The starting design is a 118-residue nanobody against a MarR family winged helix-turn-helix transcriptional regulator from Micromonospora, possibly a single domain of it. All structures and binding effects here are computed estimates, and none has been tested by experiment.

Target sequence: MPETPTAAETFAGLVRVVHLISLAGAQELRTHGLTPAQYQVLVLLHRRPRATQRELTDALGVTKGNVSQLLSRLAEARLLDRTPEGAANRIGLTDRGRQLIRELIPAHQEFLTRSFSALNDEELGTLARLVAKLESRL

Starting nanobody: QVQLVESGGGLVQAGGSLRLSCAASRSSLSYYDVGWYRQAPGKQRELVADIMILFKPLYADSVKGRFTIARDNAKNTAYLQMNSLKPEDTAVYYCNAQRYGSPDGGLWGQGTQVTVSS

Folding the sequences together gives this model.
Amino acid sequence: MPETPTAAETFAGLVRVVHLISLAGAQELRTHGLTPAQYQVLVLLHRRPRATQRELTDALGVTKGNVSQLLSRLAEARLLDRTPEGAANRIGLTDRGRQLIRELIPAHQEFLTRSFSALNDEELGTLARLVAKLESRL
Amino acid sequence: QVQLVESGGGLVQAGGSLRLSCAASRSSLSYYDVGWYRQAPGKQRELVADIMILFKPLYADSVKGRFTIARDNAKNTAYLQMNSLKPEDTAVYYCNAQRYGSPDGGLWGQGTQVTVSS
């Protein structure tokens, strides 16, 4: 019996795990009234204050129309605002948006910790090293 | 916690090129979002380019098309390739590394001076 899985079998396992964690993460975000895409915009603005819409579009790798809809919904929720600066608007988190993302980042970290709880510290370290090794060759 | 050392700055004529390096130690840079910032005298520090783990690289409009950020995880180093340099690019350039999932502003290197003469 082969005890060593093929690369294809290993890849299928990684896809399944990422998919399961992503589904559970989306459910966690829904308890805060957010979609994953909205959360990603808030994370981006937390790390890159005063971004333009073009900068966000480039970073997210989605269409300009999609970013515009995401920004409008988040502005309606008072989580971000636009400040005119020359011909462009700078987009930033409001005080409410900053408070929310400061709560959500640790909550998301706790969610990920639970998602990996089947692994002890040594196993998690080995997985992280192996993922980094694969990444370095791609 | 990670330590960062920038290098590669210097004096260059307008139109020239420089490559800045941000070498990391005590931790793998693959765990971090990495950015290059610059600060000219009397101005606030501004983002030049960054590469976050889950997002495509971002460039400030003033440098797009001229600068390229890259990371080399095997060498535990991030790079900023700066081409077609202008006197307006003169500043101290800083590397920032912020651990993925952290709400903090991250850790900074000491900075490296870039001076572009006309």

Numbering runs sequentially along each chain, without an antibody scheme. The nanobody lies against a mostly helical surface. In CDR2, Phe55 rests on target Gln40, Leu44, Ala59 and Leu60, and Lys56 makes a backbone hydrogen bond with target Ala59. Binder Asp33 and Asp50 form salt bridges with target Arg47 and Arg48, respectively, while framework Asp61 and Lys64 pair with target Arg54 and Asp58. CDR3 reaches the target's His46, Arg47 and Ile105.

## Trial 1: positions 55, 98 and 103

The changes are p.Phe55Tyr, p.Gln98Asp and p.Pro103Ala. Phe55 sits in the patch around target Leu44, Gln98 hydrogen-bonds to target Arg47, and Pro103 touches target Ile105 while its backbone bonds to His46. By the score, the variant is level with the start, which is kept. Tyr55 covers the same patch, Asp98 only grazes Arg47, and Ala103 keeps Ile105 but loses the hydrogen bond. Binder Met52 gains contact with Leu44, which may offset these losses.

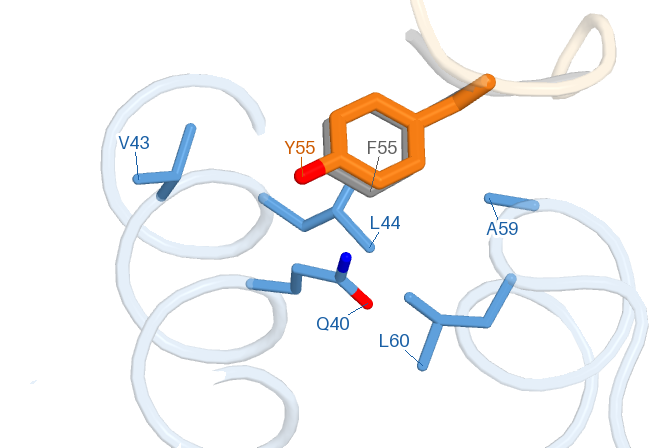
The p.Phe55Tyr change near target Gln40, Leu44, Ala59 and Leu60, with the old side chain gray, the new one orange and target residues blue. These views use one predicted model apiece and draw its polar contacts as dashes; the discussion ignores those that don't recur across predictions.

## Trial 2: position 55

Here p.Phe55Tyr comes alone, adding a hydroxyl to the ring that contacts target Gln40, Leu44, Ala59 and Leu60. The predicted effect is neutral, and Phe stays. Tyr55 holds all these contacts except Ala59, and binder Met52 again reaches Leu44. The patch appears to accept either aromatic ring.

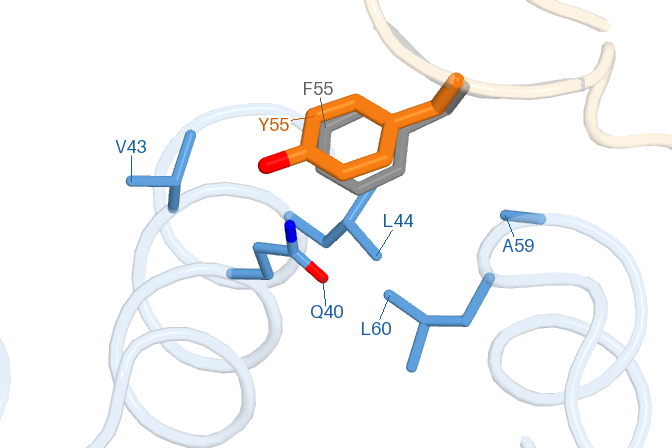
The p.Phe55Tyr change with target Gln40, Val43, Leu44, Ala59 and Leu60.

## Trial 3: position 50

In CDR2, p.Asp50Trp replaces the salt-bridge partner of target Arg48. The variant is about as likely to bind as the start, by the model, and is not adopted. Trp50 lies against target Arg47, while binder Met52 trades Arg47 for Leu44. Aromatic rings pack well against arginine, which may compensate for the missing charge pair.

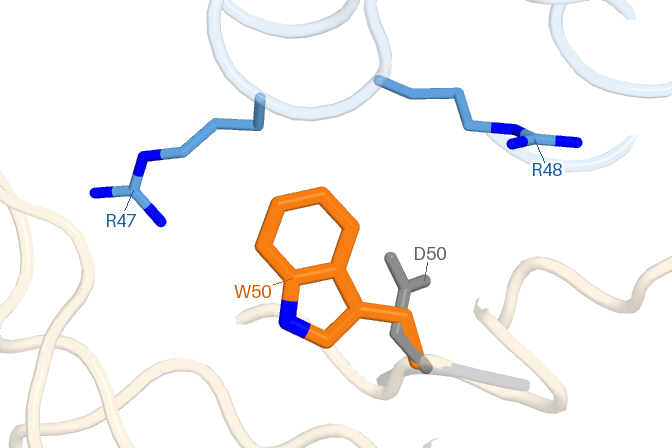
The p.Asp50Trp change beside target Arg47 and Arg48.

## Trial 4: positions 50, 56 and 59

Three CDR2 changes come together: p.Asp50Tyr, p.Lys56Ile and p.Tyr59Ile. Asp50 pairs with target Arg48, Lys56 contacts target Ala59 and Gly61, and Tyr59 brushes target Glu55. The combination is computed to be unfavorable. Tyr50 moves onto Arg47, and Ile56 keeps its backbone bond but leaves Gly61. Binder Asp61 gives up its salt bridge with target Arg54 for a hydrogen bond to Thr52, and binder Phe55 and Leu58 lose some packing. The cost may lie in this wider rearrangement.

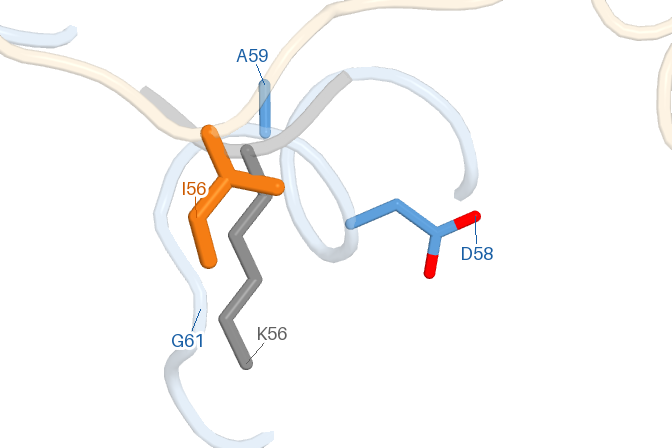
The p.Lys56Ile change near target Asp58, Ala59 and Gly61.

## Trial 5: position 55

With p.Phe55Leu, an aliphatic side chain replaces the ring lying on target Gln40, Leu44, Ala59 and Leu60. The result is a predicted loss. Leu55 retains the hydrophobic partners but no longer reaches Gln40. Since Tyr is tolerated, the site probably needs the breadth of a ring as well as hydrophobicity.

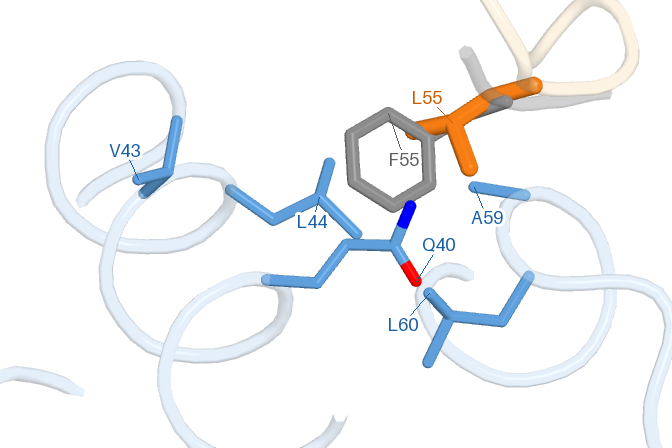
The p.Phe55Leu change among target Gln40, Val43, Leu44, Ala59 and Leu60.

## Trial 6: positions 33, 52 and 58

This trial combines p.Asp33Val in CDR1 with p.Met52Asp and p.Leu58Tyr in CDR2. Asp33 pairs with target Arg47, Met52 lies along Arg47 and Arg48, and Leu58 touches target Arg48 and Glu55. The variant is inferior by the score. Asp52 takes over the salt bridge to Arg47, Val33 still touches that arginine, and Tyr58 keeps leucine's partners. Moving the charge sacrifices the packing of binder Met52 and Gln98, a plausible but unisolated cause.

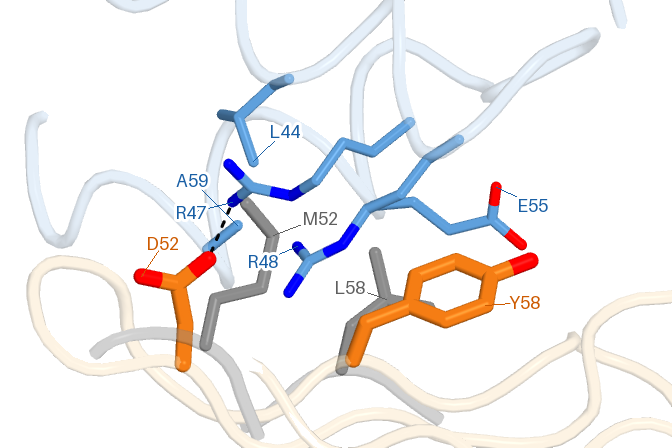
The p.Leu58Tyr and p.Met52Asp changes with target Leu44, Arg47, Arg48, Glu55 and Ala59.

## Trial 7: positions 31 and 58

The changes are p.Tyr31Val, at a CDR1 residue that just grazes target Ala128, and p.Leu58Glu, at the residue resting on target Arg48 and Glu55. The pair is predicted to destabilize the complex greatly. The model finds no reliable binding arrangement, so new contacts cannot be read. An acid beside target Glu55 could be repelled, although the change at 31 may contribute too.

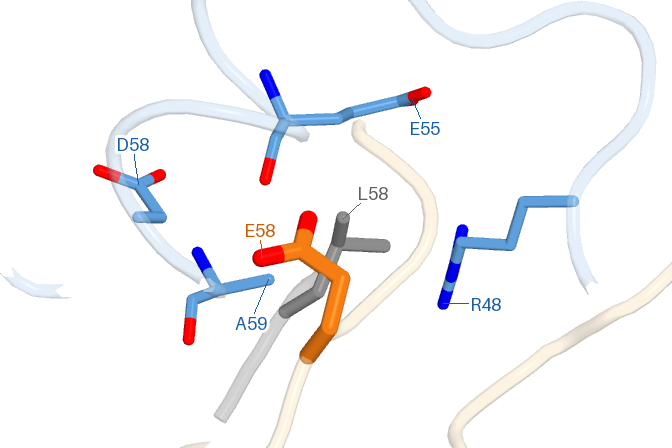
The p.Leu58Glu change near target Arg48, Glu55, Asp58 and Ala59.

## Trial 8: position 58

The single change p.Leu58Ile moves the branch point of the side chain touching target Arg48 and Glu55. It is computed to be favorable and is carried into the best design so far. Ile58 leaves Arg48 and lies on Glu55 and Ala59. Around it, binder Met52 reaches target Leu44, and binder Asp50 and Asn96 engage Arg47 as Asp33 loses its salt bridge. With size and hydrophobicity unchanged, the gain likely comes from a shape that fits the target helix better.

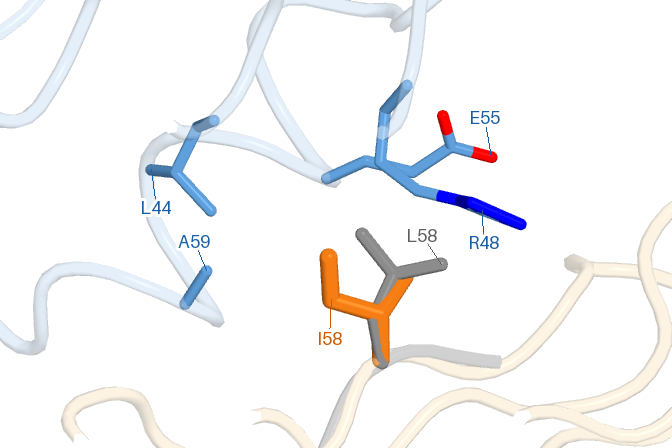
The p.Leu58Ile change with target Leu44, Arg48, Glu55 and Ala59.

## Trial 9: position 59

Next, p.Tyr59Leu replaces a CDR2 ring in only slight contact with target Arg54 and Glu55. The score is essentially unchanged, so Tyr remains. Leu59 bonds to Arg54 through its backbone, and target Arg47 switches from binder Asp50 and Asn96 back to Asp33. The side chain at 59 seems to contribute little.

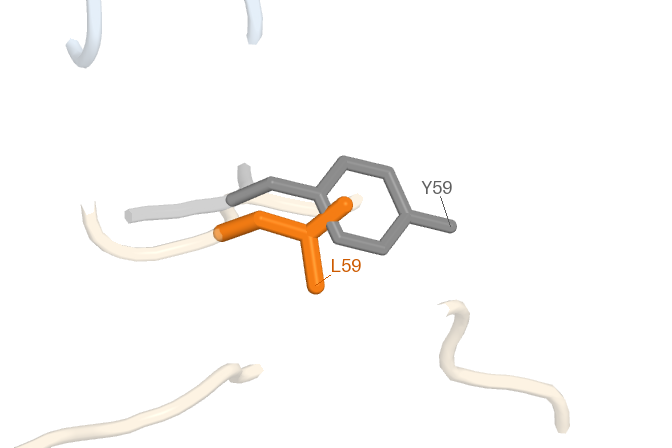
The p.Tyr59Leu change, with no target residue close enough to be drawn.

## Trial 10: position 102

In CDR3, p.Ser102Val alters a residue that skims target His46 and Ile105. Neither gain nor loss is predicted, and Ser is kept. Val102 only brushes Ile105, and binder Gln98 loses its hydrogen bond to target Arg47. The position is probably too peripheral for added hydrophobicity to matter.

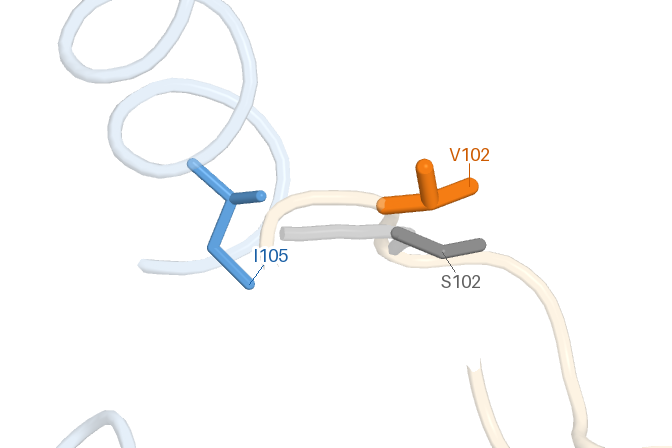
The p.Ser102Val change near target Ile105.

## Trial 11: positions 33 and 96

The changes p.Asp33Gln and p.Asn96Asp move an acid from CDR1 to CDR3. In the best design so far, Asp33 touches target Arg47 and Asn96 hydrogen-bonds to it. The swap is computed to be neutral and is set aside. Asp96 forms a salt bridge with Arg47, but Gln33 hardly reaches it and binder Gln98 loses its hydrogen bond. These effects may cancel.

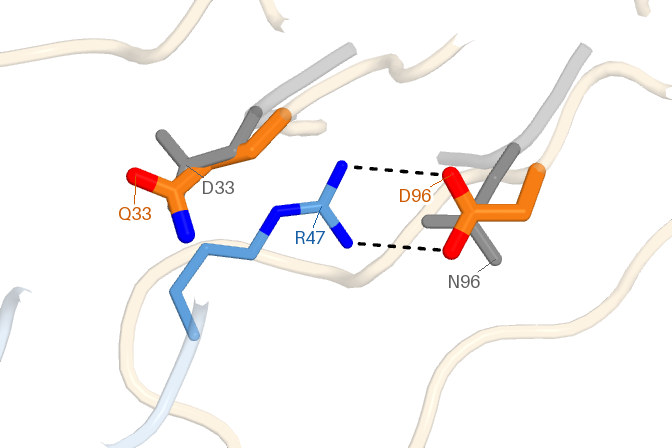
The p.Asn96Asp and p.Asp33Gln changes around target Arg47.

## Trial 12: position 56

With p.Lys56Glu, the charge is reversed on a residue that touches target Ala59 and Gly61 and shares a backbone hydrogen bond with Ala59. By the model, binding is no more or less likely, and Lys stays. Glu56 loses Gly61 but preserves both interactions with Ala59, suggesting that the main chain matters more here than charge.

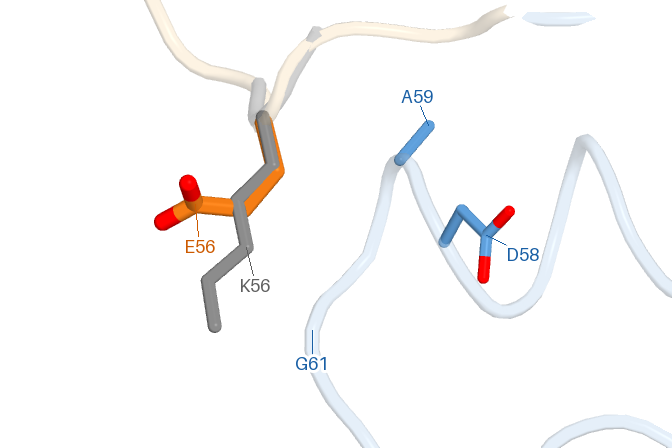
The p.Lys56Glu change near target Asp58, Ala59 and Gly61.

## Trial 13: positions 50, 55 and 59

This trial applies p.Asp50Ser, p.Phe55Gly and p.Tyr59Asn. Asp50 now pairs with target Arg47, Phe55 covers the patch around target Leu44, and Tyr59 lightly touches target Arg54 and Glu55. A large loss is predicted, and the model cannot place the nanobody with confidence. Removing the ring at 55 is a likely contributor, since even Leu falls short there, but a salt bridge is removed at the same time.

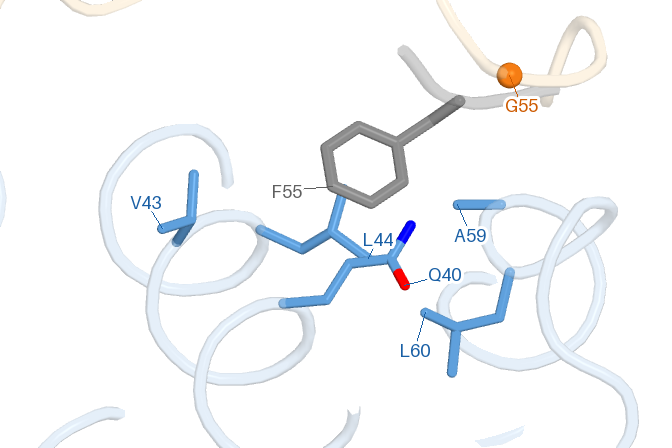
The p.Phe55Gly change with target Gln40, Val43, Leu44, Ala59 and Leu60.

## Trial 14: positions 56 and 98

Here p.Lys56Asn is paired with p.Gln98Trp. Lys56 contacts target Ala59 and Gly61, and Gln98 hydrogen-bonds to target Arg47. Together they are predicted to stabilize the complex, and both enter the best design so far. Asn56 keeps the backbone bond with Ala59 and adds a hydrogen bond to the backbone of target Asp58. Trp98 lies against target His46 and Arg47, and binder Asp50 regains its salt bridge with Arg48. A short amide suits exposed backbone and an indole suits flat side chains, so either change could explain the gain.

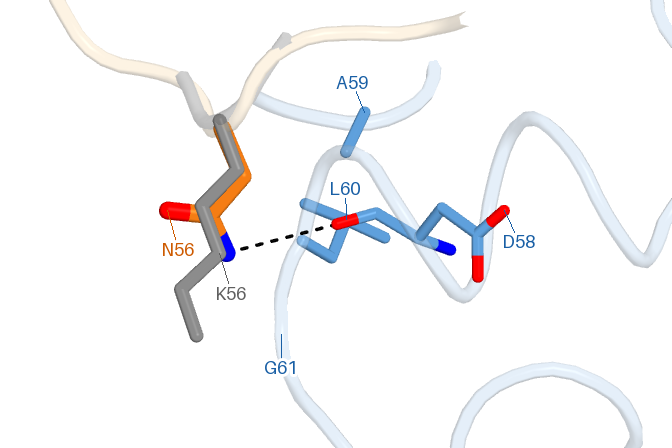
The p.Lys56Asn change beside target Asp58, Ala59, Leu60 and Gly61.

## Trial 15: positions 35 and 50

The changes are p.Gly35Ile, at a CDR1 residue scarcely touching target Arg47, and p.Asp50Ser, at the acid now bridging Arg47 and Arg48. By the score, this variant is inferior. Ile35 packs against Arg47, but Ser50 makes no lasting contact. In CDR3, Trp98 shifts from target His46 to Ile105, and Pro103 loses its backbone bonds to target His46 and Arg102. Ser offers neither Asp's charge nor Trp's surface, and the added bulk at 35 may also displace the loop.

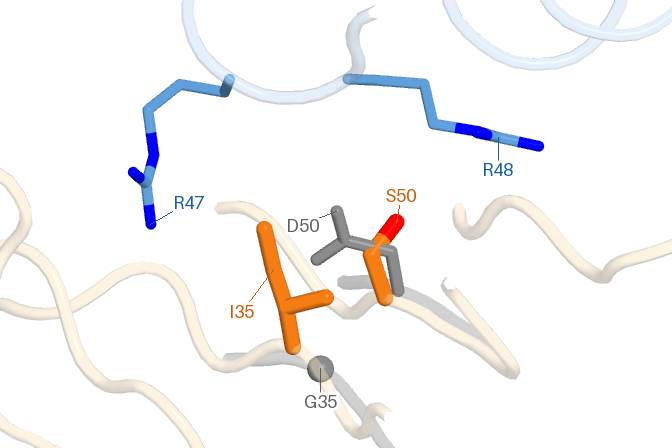
The p.Asp50Ser and p.Gly35Ile changes near target Arg47 and Arg48.

## Trial 16: positions 52, 102 and 103

This trial combines p.Met52Phe, p.Ser102Thr and p.Pro103Val. Met52 touches target Leu44 and Arg47, Ser102 grazes target Ile105, and the backbone of Pro103 bonds to target His46 and Arg102. The outcome is a predicted gain, and all three join the best design so far. Phe52 rests on Leu44, while Thr102 remains peripheral. Val103 keeps the His46 bond, loses the one to Arg102, and packs against target Arg102, Ile105 and Pro106. Better nonpolar packing at 52, 103 or both is the likely reason.

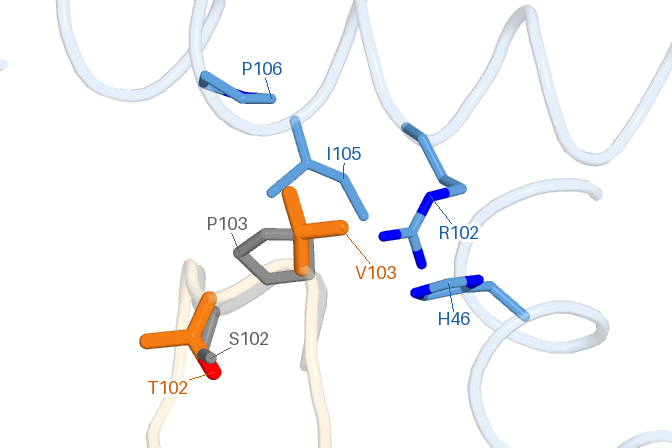
The p.Pro103Val and p.Ser102Thr changes with target His46, Arg102, Ile105 and Pro106.

## Trial 17: position 52

With p.Phe52Glu, an acid replaces the ring on target Leu44. The variant is far less likely to bind, by the model. Glu52 forms a salt bridge with target Arg47 but gives up Leu44. As with Asp52 earlier, a charge pair apparently cannot replace hydrophobic packing here.

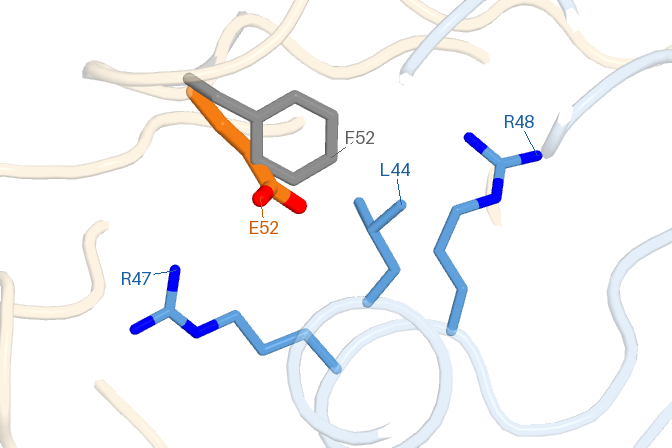
The p.Phe52Glu change near target Leu44, Arg47 and Arg48.

## Trial 18: positions 50 and 58

The change p.Asp50Glu lengthens the partner of target Arg48, and p.Ile58Arg replaces the residue lying on target Glu55 and Ala59. The pair is computed to be strongly unfavorable. Glu50 preserves the salt bridge. Arg58 pairs with Glu55 but leaves Ala59 and presses against the like-charged Arg48, while binder Tyr59 loses a backbone bond to target Arg54. Repulsion and lost packing at 58 are plausible causes, though neither change is tested alone.

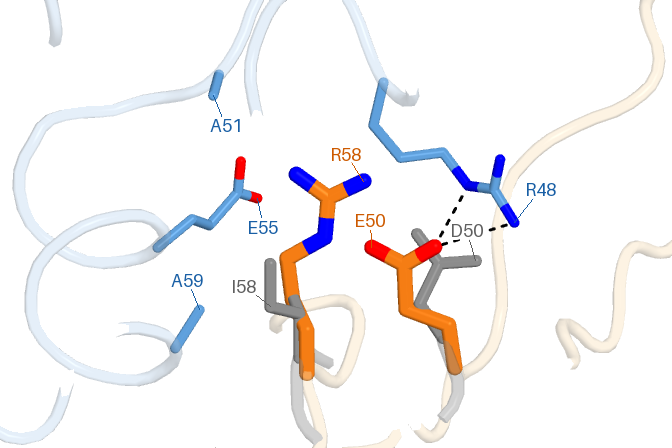
The p.Ile58Arg and p.Asp50Glu changes with target Arg48, Ala51, Glu55 and Ala59.

## The resulting design

The best design overall comes from trial 16 and carries p.Met52Phe, p.Lys56Asn, p.Leu58Ile, p.Gln98Trp, p.Ser102Thr and p.Pro103Val. It is far superior to the start by the score, and its interface is modeled with confidence.

Final nanobody: QVQLVESGGGLVQAGGSLRLSCAASRSSLSYYDVGWYRQAPGKQRELVADIFILFNPIYADSVKGRFTIARDNAKNTAYLQMNSLKPEDTAVYYCNAWRYGTVDGGLWGQGTQVTVSS

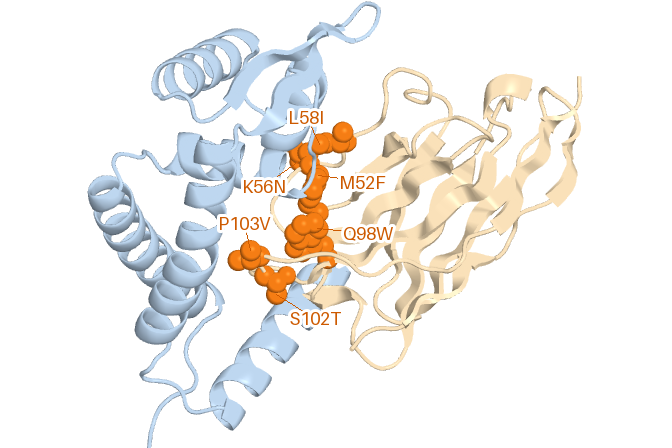
The whole final complex, with the target pale blue, the binder pale orange and side chains that differ from the start as orange spheres.

## What the target wants

The predictions favor a hydrophobic CDR2 center: an aromatic ring at binder position 55 over target Gln40, Val43, Leu44, Ala59 and Leu60, a nonpolar residue such as Phe at 52 against Leu44, and Ile at 58 on Glu55 and Ala59. Position 56 supplies a backbone bond to Ala59, and Asn there adds one to Asp58. In CDR3, Trp98 covers target His46 and Arg47, and Val103 meets target Arg102, Ile105 and Pro106, although these two residues, like Asn56 and Phe52, gain only in combinations.

Charge pairs surround this packing: binder Asp33, Asp50, Asp61, Lys64 and Asp104 meet target Arg47, Arg48, Arg54, Asp58 and Arg102, respectively. Positions 59 and 102 appear tolerant. The predictions disfavor shrinking the ring at 55 or placing an acid at 52 and, on evidence from combined changes only, charging 58 or reducing 50 to Ser. In these models, a new salt bridge does not make up for lost hydrophobic packing.